# Reshaping a nanobody against a Streptomyces transcriptional regulator

The target is a transcriptional regulator from Streptomyces, possibly just one domain of it. The site in question is mostly helical, with a few residues contributed by loops.

Target sequence: MSSARRTPAPPRERILTAAMEMIAERGLEKLTMAGLGREVGMSSGHLLYYFHSKDELLLQTLEWSEGRLGAERARLLTGPAGARERLDAYVDLYVPDGHRDPHWTLWLEVWNRSQNADDTARDRQAAIEGAWHRDLVAVLAEGVSRGEFRPVDPDRYAARLRALLDGFSIHVAIGLRGTDRQQVLAHVREFLDASLPAS

Starting nanobody: EVQLVESGGGLVQPGGSLRLSCAASGRTSSIFVMGWFRQAPGKGRELVASILWSDGKTYYPDSVEGRFTISRDNAKRMVYLQMNSLRAEDTAVYYCAAFVVDPDGEWYDYWGQGTQVTVSS

Backbone model:
Amino acid sequence: MSSARRTPAPPRERILTAAMEMIAERGLEKLTMAGLGREVGMSSGHLLYYFHSKDELLLQTLEWSEGRLGAERARLLTGPAGARERLDAYVDLYVPDGHRDPHWTLWLEVWNRSQNADDTARDRQAAIEGAWHRDLVAVLAEGVSRGEFRPVDPDRYAARLRALLDGFSIHVAIGLRGTDRQQVLAHVREFLDASLPAS
Amino acid sequence: EVQLVESGGGLVQPGGSLRLSCAASGRTSSIFVMGWFRQAPGKGRELVASILWSDGKTYYPDSVEGRFTISRDNAKRMVYLQMNSLRAEDTAVYYCAAFVVDPDGEWYDYWGQGTQVTVSS
Repeated sequence: MSSARRTPAPPRERILTAAMEMIAERGLEKLTMAGLGREVGMSSGHLLYYFHSKDELLLQTLEWSEGRLGAERARLLTGPAGARERLDAYVDLYVPDGHRDPHWTLWLEVWNRSQNADDTARDRQAAIEGAWHRDLVAVLAEGVSRGEFRPVDPDRYAARLRALLDGFSIHVAIGLRGTDRQQVLAHVREFLDASLPAS
Repeated sequence: EVQLVESGGGLVQPGGSLRLSCAASGRTSSIFVMGWFRQAPGKGRELVASILWSDGKTYYPDSVEGRFTISRDNAKRMVYLQMNSLRAEDTAVYYCAAFVVDPDGEWYDYWGQGTQVTVSS
């Protein structure tokens, strides 16, 4: 007789999708392992075996969601399109759809908790942020090398542009009155038009 | 495939201690989490302790916190459960478990055969 038995677990994607939706609707504070377990058909004990805590669940949900966004970013940023078209696609993916956007709600929860995060959690967060930064730098550097953009420092420009995108995106995601996705895209387009074209 | 073999169960007086061992063999490089579960007669299986393989962080439910300690020995592929201040309600079959994620992204739980712990009043 075998000394070990194997059982299939629910797909990780189903658990993380349910967690993401619950966090978007009510925030991390209101999420319980018992509530998530009811949603996905698991005991809270089994969920705690996988995740240990809500903080670890949050980070794994972010990593999974960002892995999917990274794949989409790679698809959008490759091919024969000009650098400005690819930059516009990057911006479109970055900016939330509206209040309680699920991706941005995850980030807001992560940032809220990062002041007390241990070094391992901070490194995991930094790896995701670094991937966004590197992809933006690559698009900017290509545009500069092709003469499509004026000769900006791609790393510094990317840092400033991402700070601008974050600020506007937070306003949209928290439902700040008088802000929506279209206004943010217009602000960003004006900034890019004023600061980046070669001619 | 992963194989798990538990040992160290037995009969102990209330307030006593036992140390359970779990030997893991086979394709152990993909283990992500290991832990201990227990099942008392007429009850469902409940988590007792778990350890994340990458960084060694541990988790315990309130019922055993402060009394039970999970630990590992990576060189020997061993996981241990030190149980102190045992109570009659700790009487159960204890199972070693391993959570494995293969390169294709599929994930599985592996279970040992179980070892009986009996705390006589």

Every structure and binding verdict here is computed, not measured. Residues are numbered sequentially along each chain, without an antibody numbering scheme. Each variant is built on the best design so far, the baseline, and compared with it. Substitutions are always in the nanobody.

## Tyrosine 108 to isoleucine, aspartate 109 to tyrosine

The starting nanobody has no reliable placement on the target, so neither CDR3 residue has known contacts. True or false: this pair should favor binding?

False; it is predicted to disfavor binding. The variant cannot be placed either, so contacts offer no explanation.

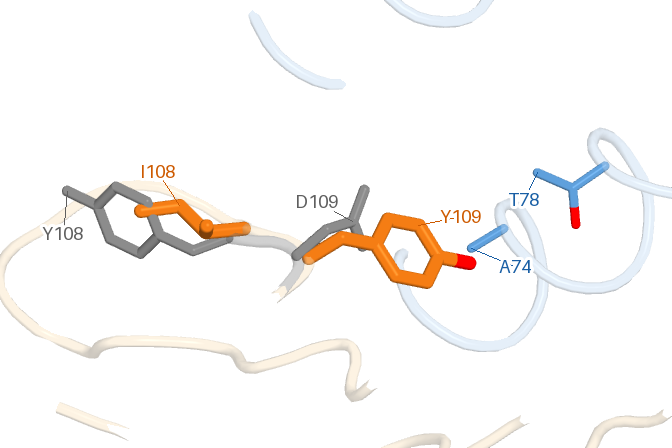
Tyrosine 108 to isoleucine and aspartate 109 to tyrosine near target Ala74 and Thr78, with the old binder laid onto the new pose, old side chains gray, new ones orange and target residues blue. These views use one predicted model apiece and draw its polar contacts as dashes; the description keeps to bonds found in a majority of the models.

## Serine 50 to leucine, tyrosine 59 to arginine, phenylalanine 99 to leucine

These positions, in CDR2 and CDR3, also lack established partners. Which should bind more strongly, variant or baseline?

The baseline is predicted to. The variant's placement remains uncertain, and no single substitution can be blamed.

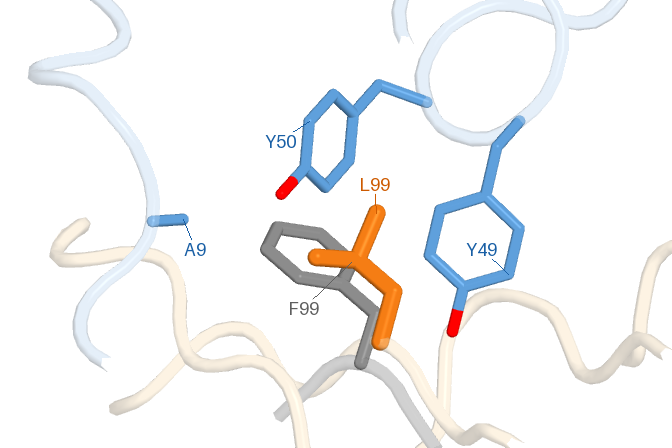
Phenylalanine 99 to leucine, with target Ala9, Tyr49 and Tyr50.

## Phenylalanine 99 to leucine, tyrosine 110 to tryptophan

Both CDR3 residues start without defined contacts. Gain, loss or wash?

A large predicted gain, making this the baseline. The nanobody now settles into place: Leu99 rests against target Tyr50 and hydrogen-bonds through its backbone to target Tyr49, while Trp110 lies against target Arg6. Leucine may fit better beside the tyrosines, and a broad ring suits arginine, but the credit belongs to the pair.

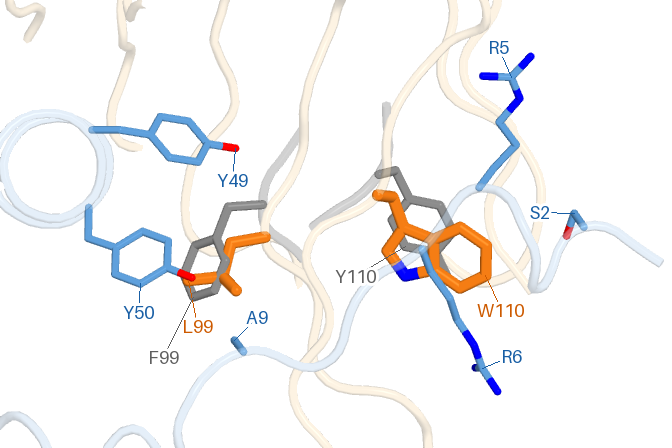
Phenylalanine 99 to leucine and tyrosine 110 to tryptophan, with target Arg6, Tyr49 and Tyr50.

## Leucine 52 to isoleucine, tryptophan 110 to tyrosine

Leu52 in CDR2 contacts target His52 and Glu56, and Trp110 contacts target Arg6. Do these substitutions damage the interface?

Yes, predicted binding suffers badly, and the pose becomes unreliable. Both changes are conservative, which suggests that this baseline is easily unsettled.

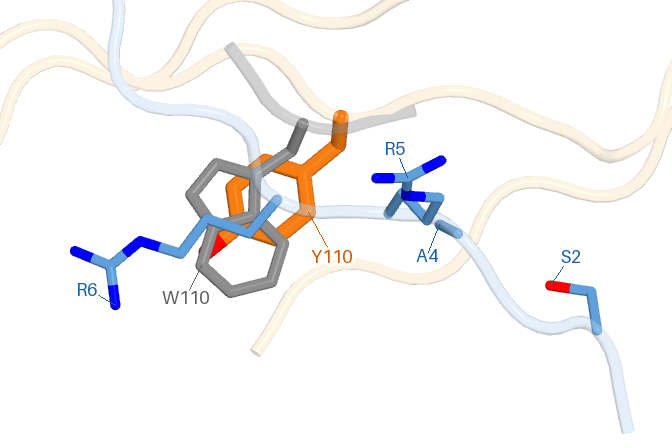
Tryptophan 110 to tyrosine, with target Ala4, Arg5 and Arg6.

## Leucine 52 to isoleucine, valine 101 to leucine, tryptophan 110 to tyrosine

The same pair returns with a change at Val101, a CDR3 residue without a steady partner. True or false: the trio should favor binding?

False; predicted binding is far weaker. A pose does form, with Ile52 against target His52, Leu101 grazing target Arg12 and Tyr110 against target Ala4. Contacts appear elsewhere, including Phe37 with target His46, but Ser50 loses its hydrogen bond to the backbone of target Tyr49, and Leu47 leaves target Leu48. The nanobody seems to have shifted into a poorer fit.

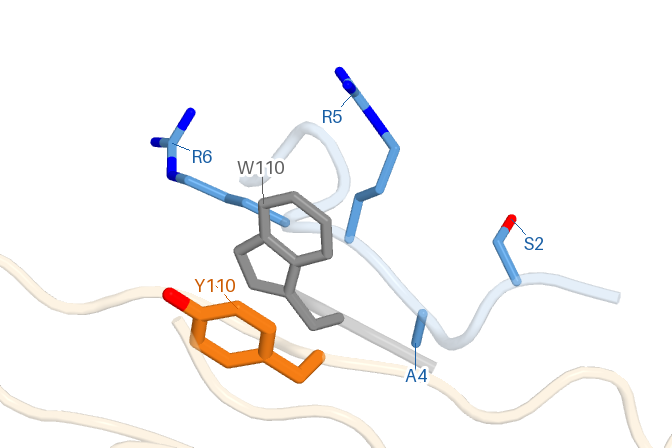
Tryptophan 110 to tyrosine, with target Ser2, Ala4 and Arg6.

## Threonine 58 to tyrosine, tyrosine 59 to histidine

In CDR2, Thr58 only brushes target His52, while Tyr59 lies across target Leu48 and His52. Does variant or baseline rank higher?

The baseline is predicted to bind far more strongly, and the variant has no dependable pose. The smaller, more polar histidine may cover the leucine poorly, or the added bulk at 58 may interfere.

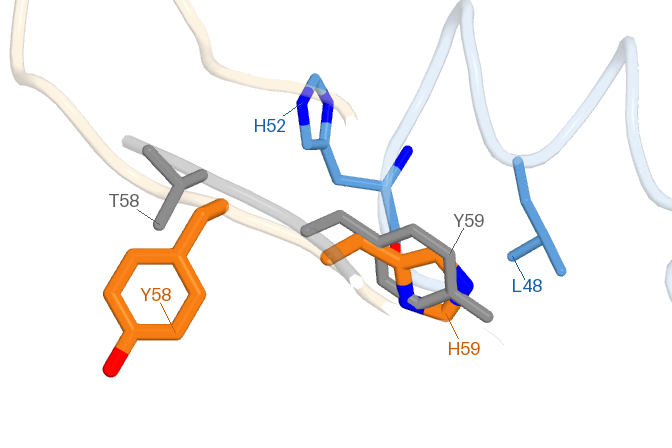
Threonine 58 to tyrosine and tyrosine 59 to histidine, with target Leu48 and His52.

## Aspartate 55 to threonine, aspartate 109 to asparagine, tryptophan 110 to glutamine

Asp55 in CDR2 skims target Thr120 and Arg124, and Trp110 meets target Arg6. Asp109 hydrogen-bonds to target His46 and Tyr50, and backbone to backbone with target Thr7. Gain, loss or wash?

A large predicted loss, with no trustworthy pose. Asparagine is a weaker hydrogen-bond acceptor than aspartate, a plausible cost, though the other substitutions could matter too.

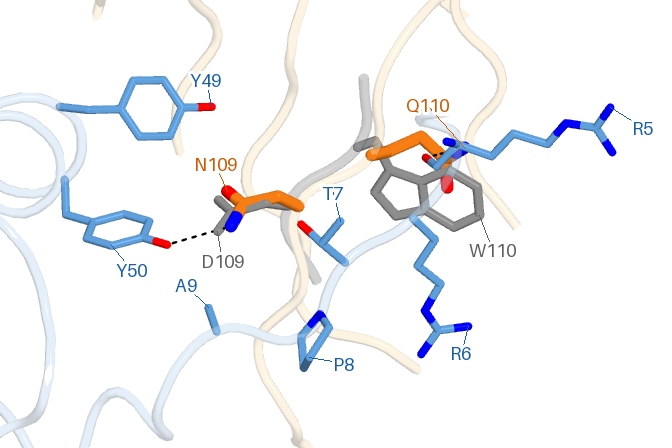
Aspartate 109 to asparagine and tryptophan 110 to glutamine, with target Arg6, Thr7 and Tyr50.

## Serine 50 to glutamine, isoleucine 51 to asparagine

Ser50 nestles against target Tyr49 and His52, hydrogen-bonding to the tyrosine's backbone and to the histidine. Ile51 just reaches that histidine. Does this pair harm the interface?

Yes, predicted binding falls sharply and the placement is lost. Glutamine may be too long for serine's close-range bonds, and a polar residue at 51 could disturb the nanobody's own packing.

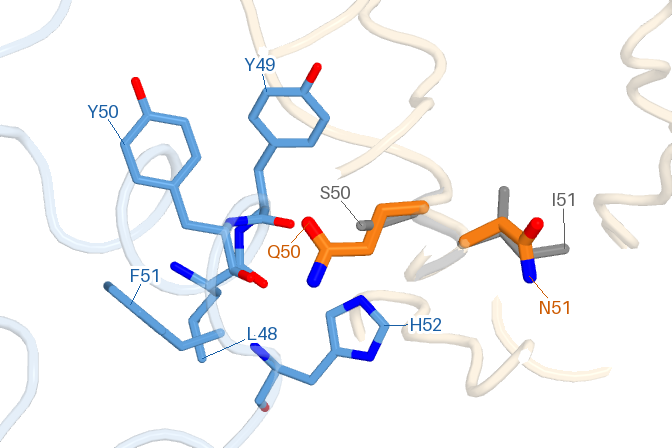
Serine 50 to glutamine and isoleucine 51 to asparagine, laid onto the earlier pose beside target Tyr49 and His52.

## Tyrosine 108 to glutamate, tryptophan 110 to tyrosine

Both old rings touch target Arg6, and Tyr108 also meets target Pro8. True or false: these substitutions should favor binding?

False; the prediction is much worse, without a settled pose. Glutamate could in principle pair with the arginine, but nothing shows that it does, and the two effects cannot be separated.

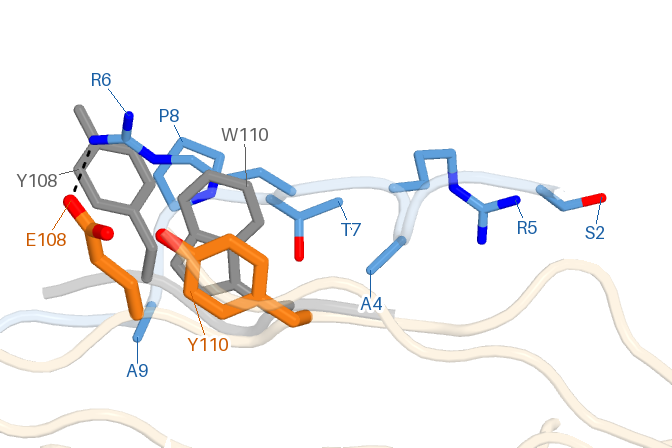
Tyrosine 108 to glutamate and tryptophan 110 to tyrosine, with target Arg6 and Pro8.

## Leucine 99 to phenylalanine, aspartate 102 to serine

Leu99 sits by target Tyr49 and Tyr50, and Asp102 in CDR3 forms a salt bridge with target Arg6. Which binds more strongly, variant or baseline?

The baseline, by a wide predicted margin. The variant cannot be placed reliably. Serine cannot keep the salt bridge, and the restored phenylalanine may crowd the target's tyrosines.

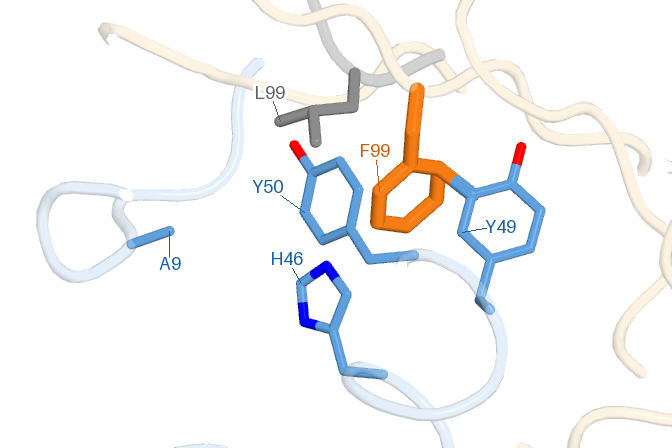
Leucine 99 to phenylalanine, with target His46, Tyr49 and Tyr50.

## Serine 50 to arginine, leucine 99 to isoleucine

Both old residues hydrogen-bond with target Tyr49. Ser50 also engages target His52, and Leu99 leans on target Tyr50. Gain, loss or wash?

A heavy predicted loss, leaving the pose unresolved. Arginine probably overfills serine's space, although isoleucine's branching close to the backbone may contribute.

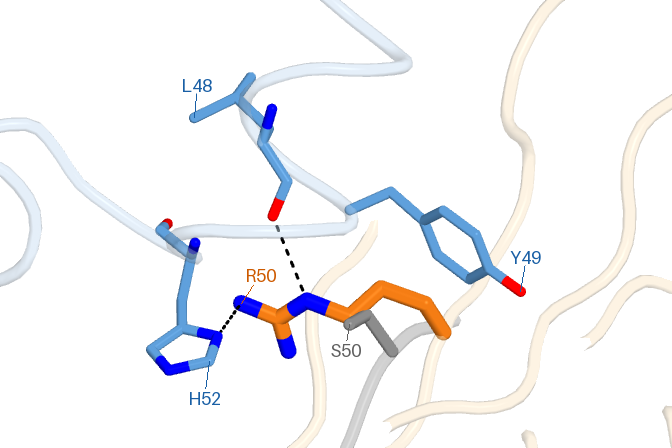
Serine 50 to arginine, with target Leu48, Tyr49 and His52.

## Lysine 57 to valine, tyrosine 108 to tryptophan

Lys57 in CDR2 forms a salt bridge with target Asp118 and touches target Thr120. Tyr108 rests on target Arg6 and Pro8. Is the interface damaged?

Yes, severely in the prediction, and no clear pose survives. Valine has neither the charge nor the reach to pair with the aspartate, a likely cost, but tryptophan's share is unknown.

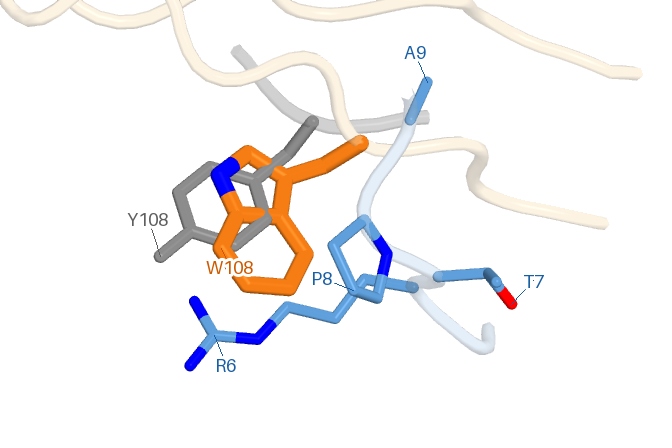
Tyrosine 108 to tryptophan, with target Arg6, Thr7 and Pro8.

## Serine 29 to aspartate, leucine 52 to isoleucine, valine 101 to leucine

Ser29 in CDR1 and Val101 have no steady partners, while Leu52 contacts target His52 and Glu56. True or false: this combination should favor binding?

False; it is predicted to bind far more weakly and has no reliable placement. The contacts do not explain why.

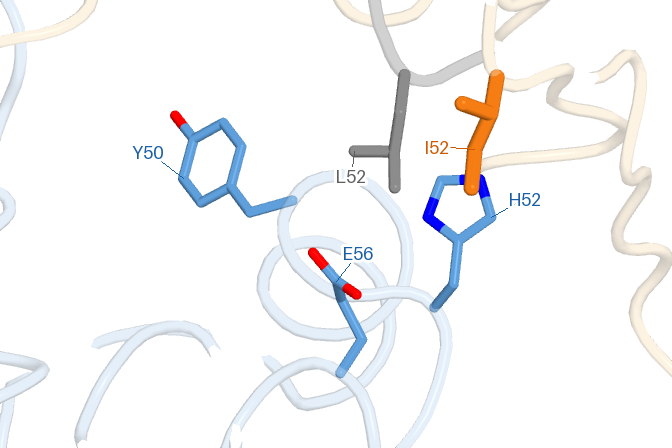
Leucine 52 to isoleucine, with target Tyr50, His52 and Glu56.

## Glycine 35 to isoleucine, serine 50 to histidine

Gly35 in CDR1 lightly touches target Tyr49, and Ser50 bonds to target Tyr49 and His52. Does variant or baseline come out ahead?

The baseline is predicted to be far stronger, and the variant's pose is uncertain. Both substitutions add bulk, plausibly taking up room that target Tyr49 needs.

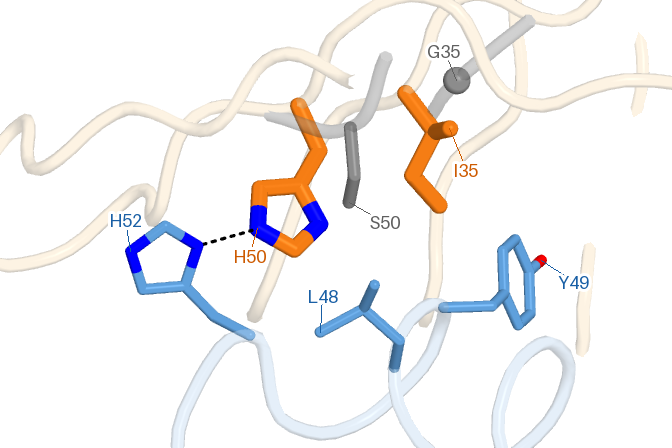
Glycine 35 to isoleucine and serine 50 to histidine, with target Leu48, Tyr49 and His52.

## Leucine 52 to isoleucine, leucine 99 to asparagine, tryptophan 110 to tyrosine

Leu52 meets target His52 and Glu56, Leu99 meets target Tyr49 and Tyr50, and Trp110 meets target Arg6. Gain, loss or wash?

A predicted gain, and this becomes the baseline. Each new residue keeps its predecessor's partners. Elsewhere, Leu47 gains contact with target Gly45, Ala97 with target Tyr49 and Trp107 with target Tyr50. In exchange, Val33 leaves target Tyr50, Tyr108 leaves target Pro8, and Trp107 loses a backbone hydrogen bond with target Ala9.

The same substitutions at 52 and 110 fare badly with Leu99, so Asn99 makes the difference in this setting. Its compact, polar side chain may let CDR3 settle better around the target's tyrosines.

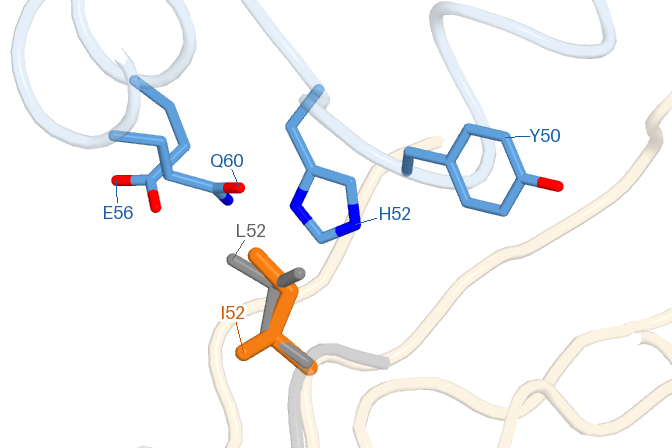
Leucine 52 to isoleucine, with target His52, Glu56 and Gln60.

## Isoleucine 51 to valine, tyrosine 108 to lysine

Ile51 grazes target His52, and Tyr108 now touches only target Arg6. Do these substitutions damage the interface?

No, predicted binding improves, and both are kept. Val51 still grazes the histidine, while Lys108 has no steady partner. The ring at 108 appears dispensable here, but the contacts do not explain the gain or assign it to either change.

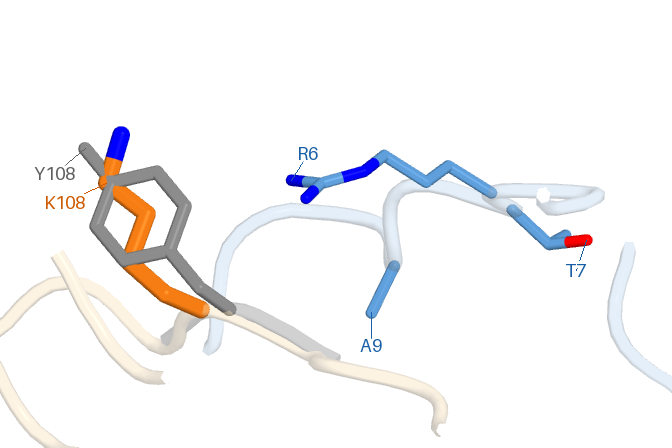
Tyrosine 108 to lysine, with target Arg6, Thr7 and Ala9.

## What this target wants

That last variant is the best overall, with a confidently modelled interface and far better predicted binding than the start. It carries Val51, Ile52, Asn99 and Lys108, with position 110 back to tyrosine.

Final nanobody: EVQLVESGGGLVQPGGSLRLSCAASGRTSSIFVMGWFRQAPGKGRELVASVIWSDGKTYYPDSVEGRFTISRDNAKRMVYLQMNSLRAEDTAVYYCAANVVDPDGEWKDYWGQGTQVTVSS

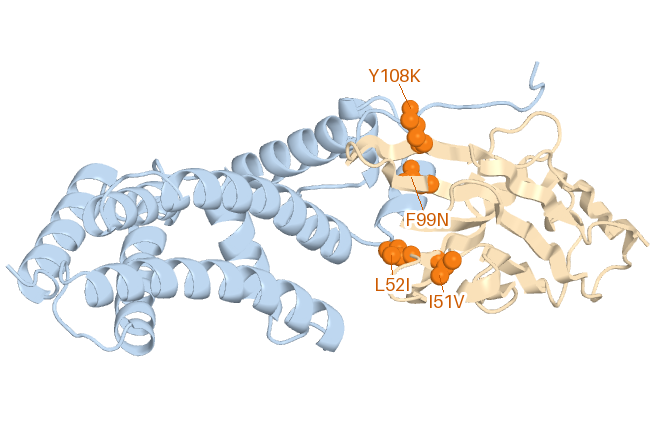
The final complex, target pale blue and nanobody pale orange, with side chains that differ from the start as orange spheres.

The predictions favor enclosing target Tyr49 and Tyr50. Hydrophobic Val33, Phe37, Leu47 and Ala97 surround Tyr49, which also hydrogen-bonds to the backbone at nanobody positions 98 and 99. Target Tyr50 is met by Phe32, compact Asn99, the acidic hydrogen-bond acceptor Asp109 and the large ring of Trp107, which extends to target Arg12, Ile15 and Phe51.

Around target His52, they favor a small hydroxyl at 50, an aliphatic residue at 52 and an aromatic at 59 that also covers target Leu48. A positive charge at 57 pairs with target Asp118.

They argue against bulk at 35 or 50, phenylalanine at 99, and removing the charges at 57 or 109. Those warnings come from combined substitutions, so they remain inferences, and positions 52 and 110 show how much a residue's predicted value can depend on the rest of the design.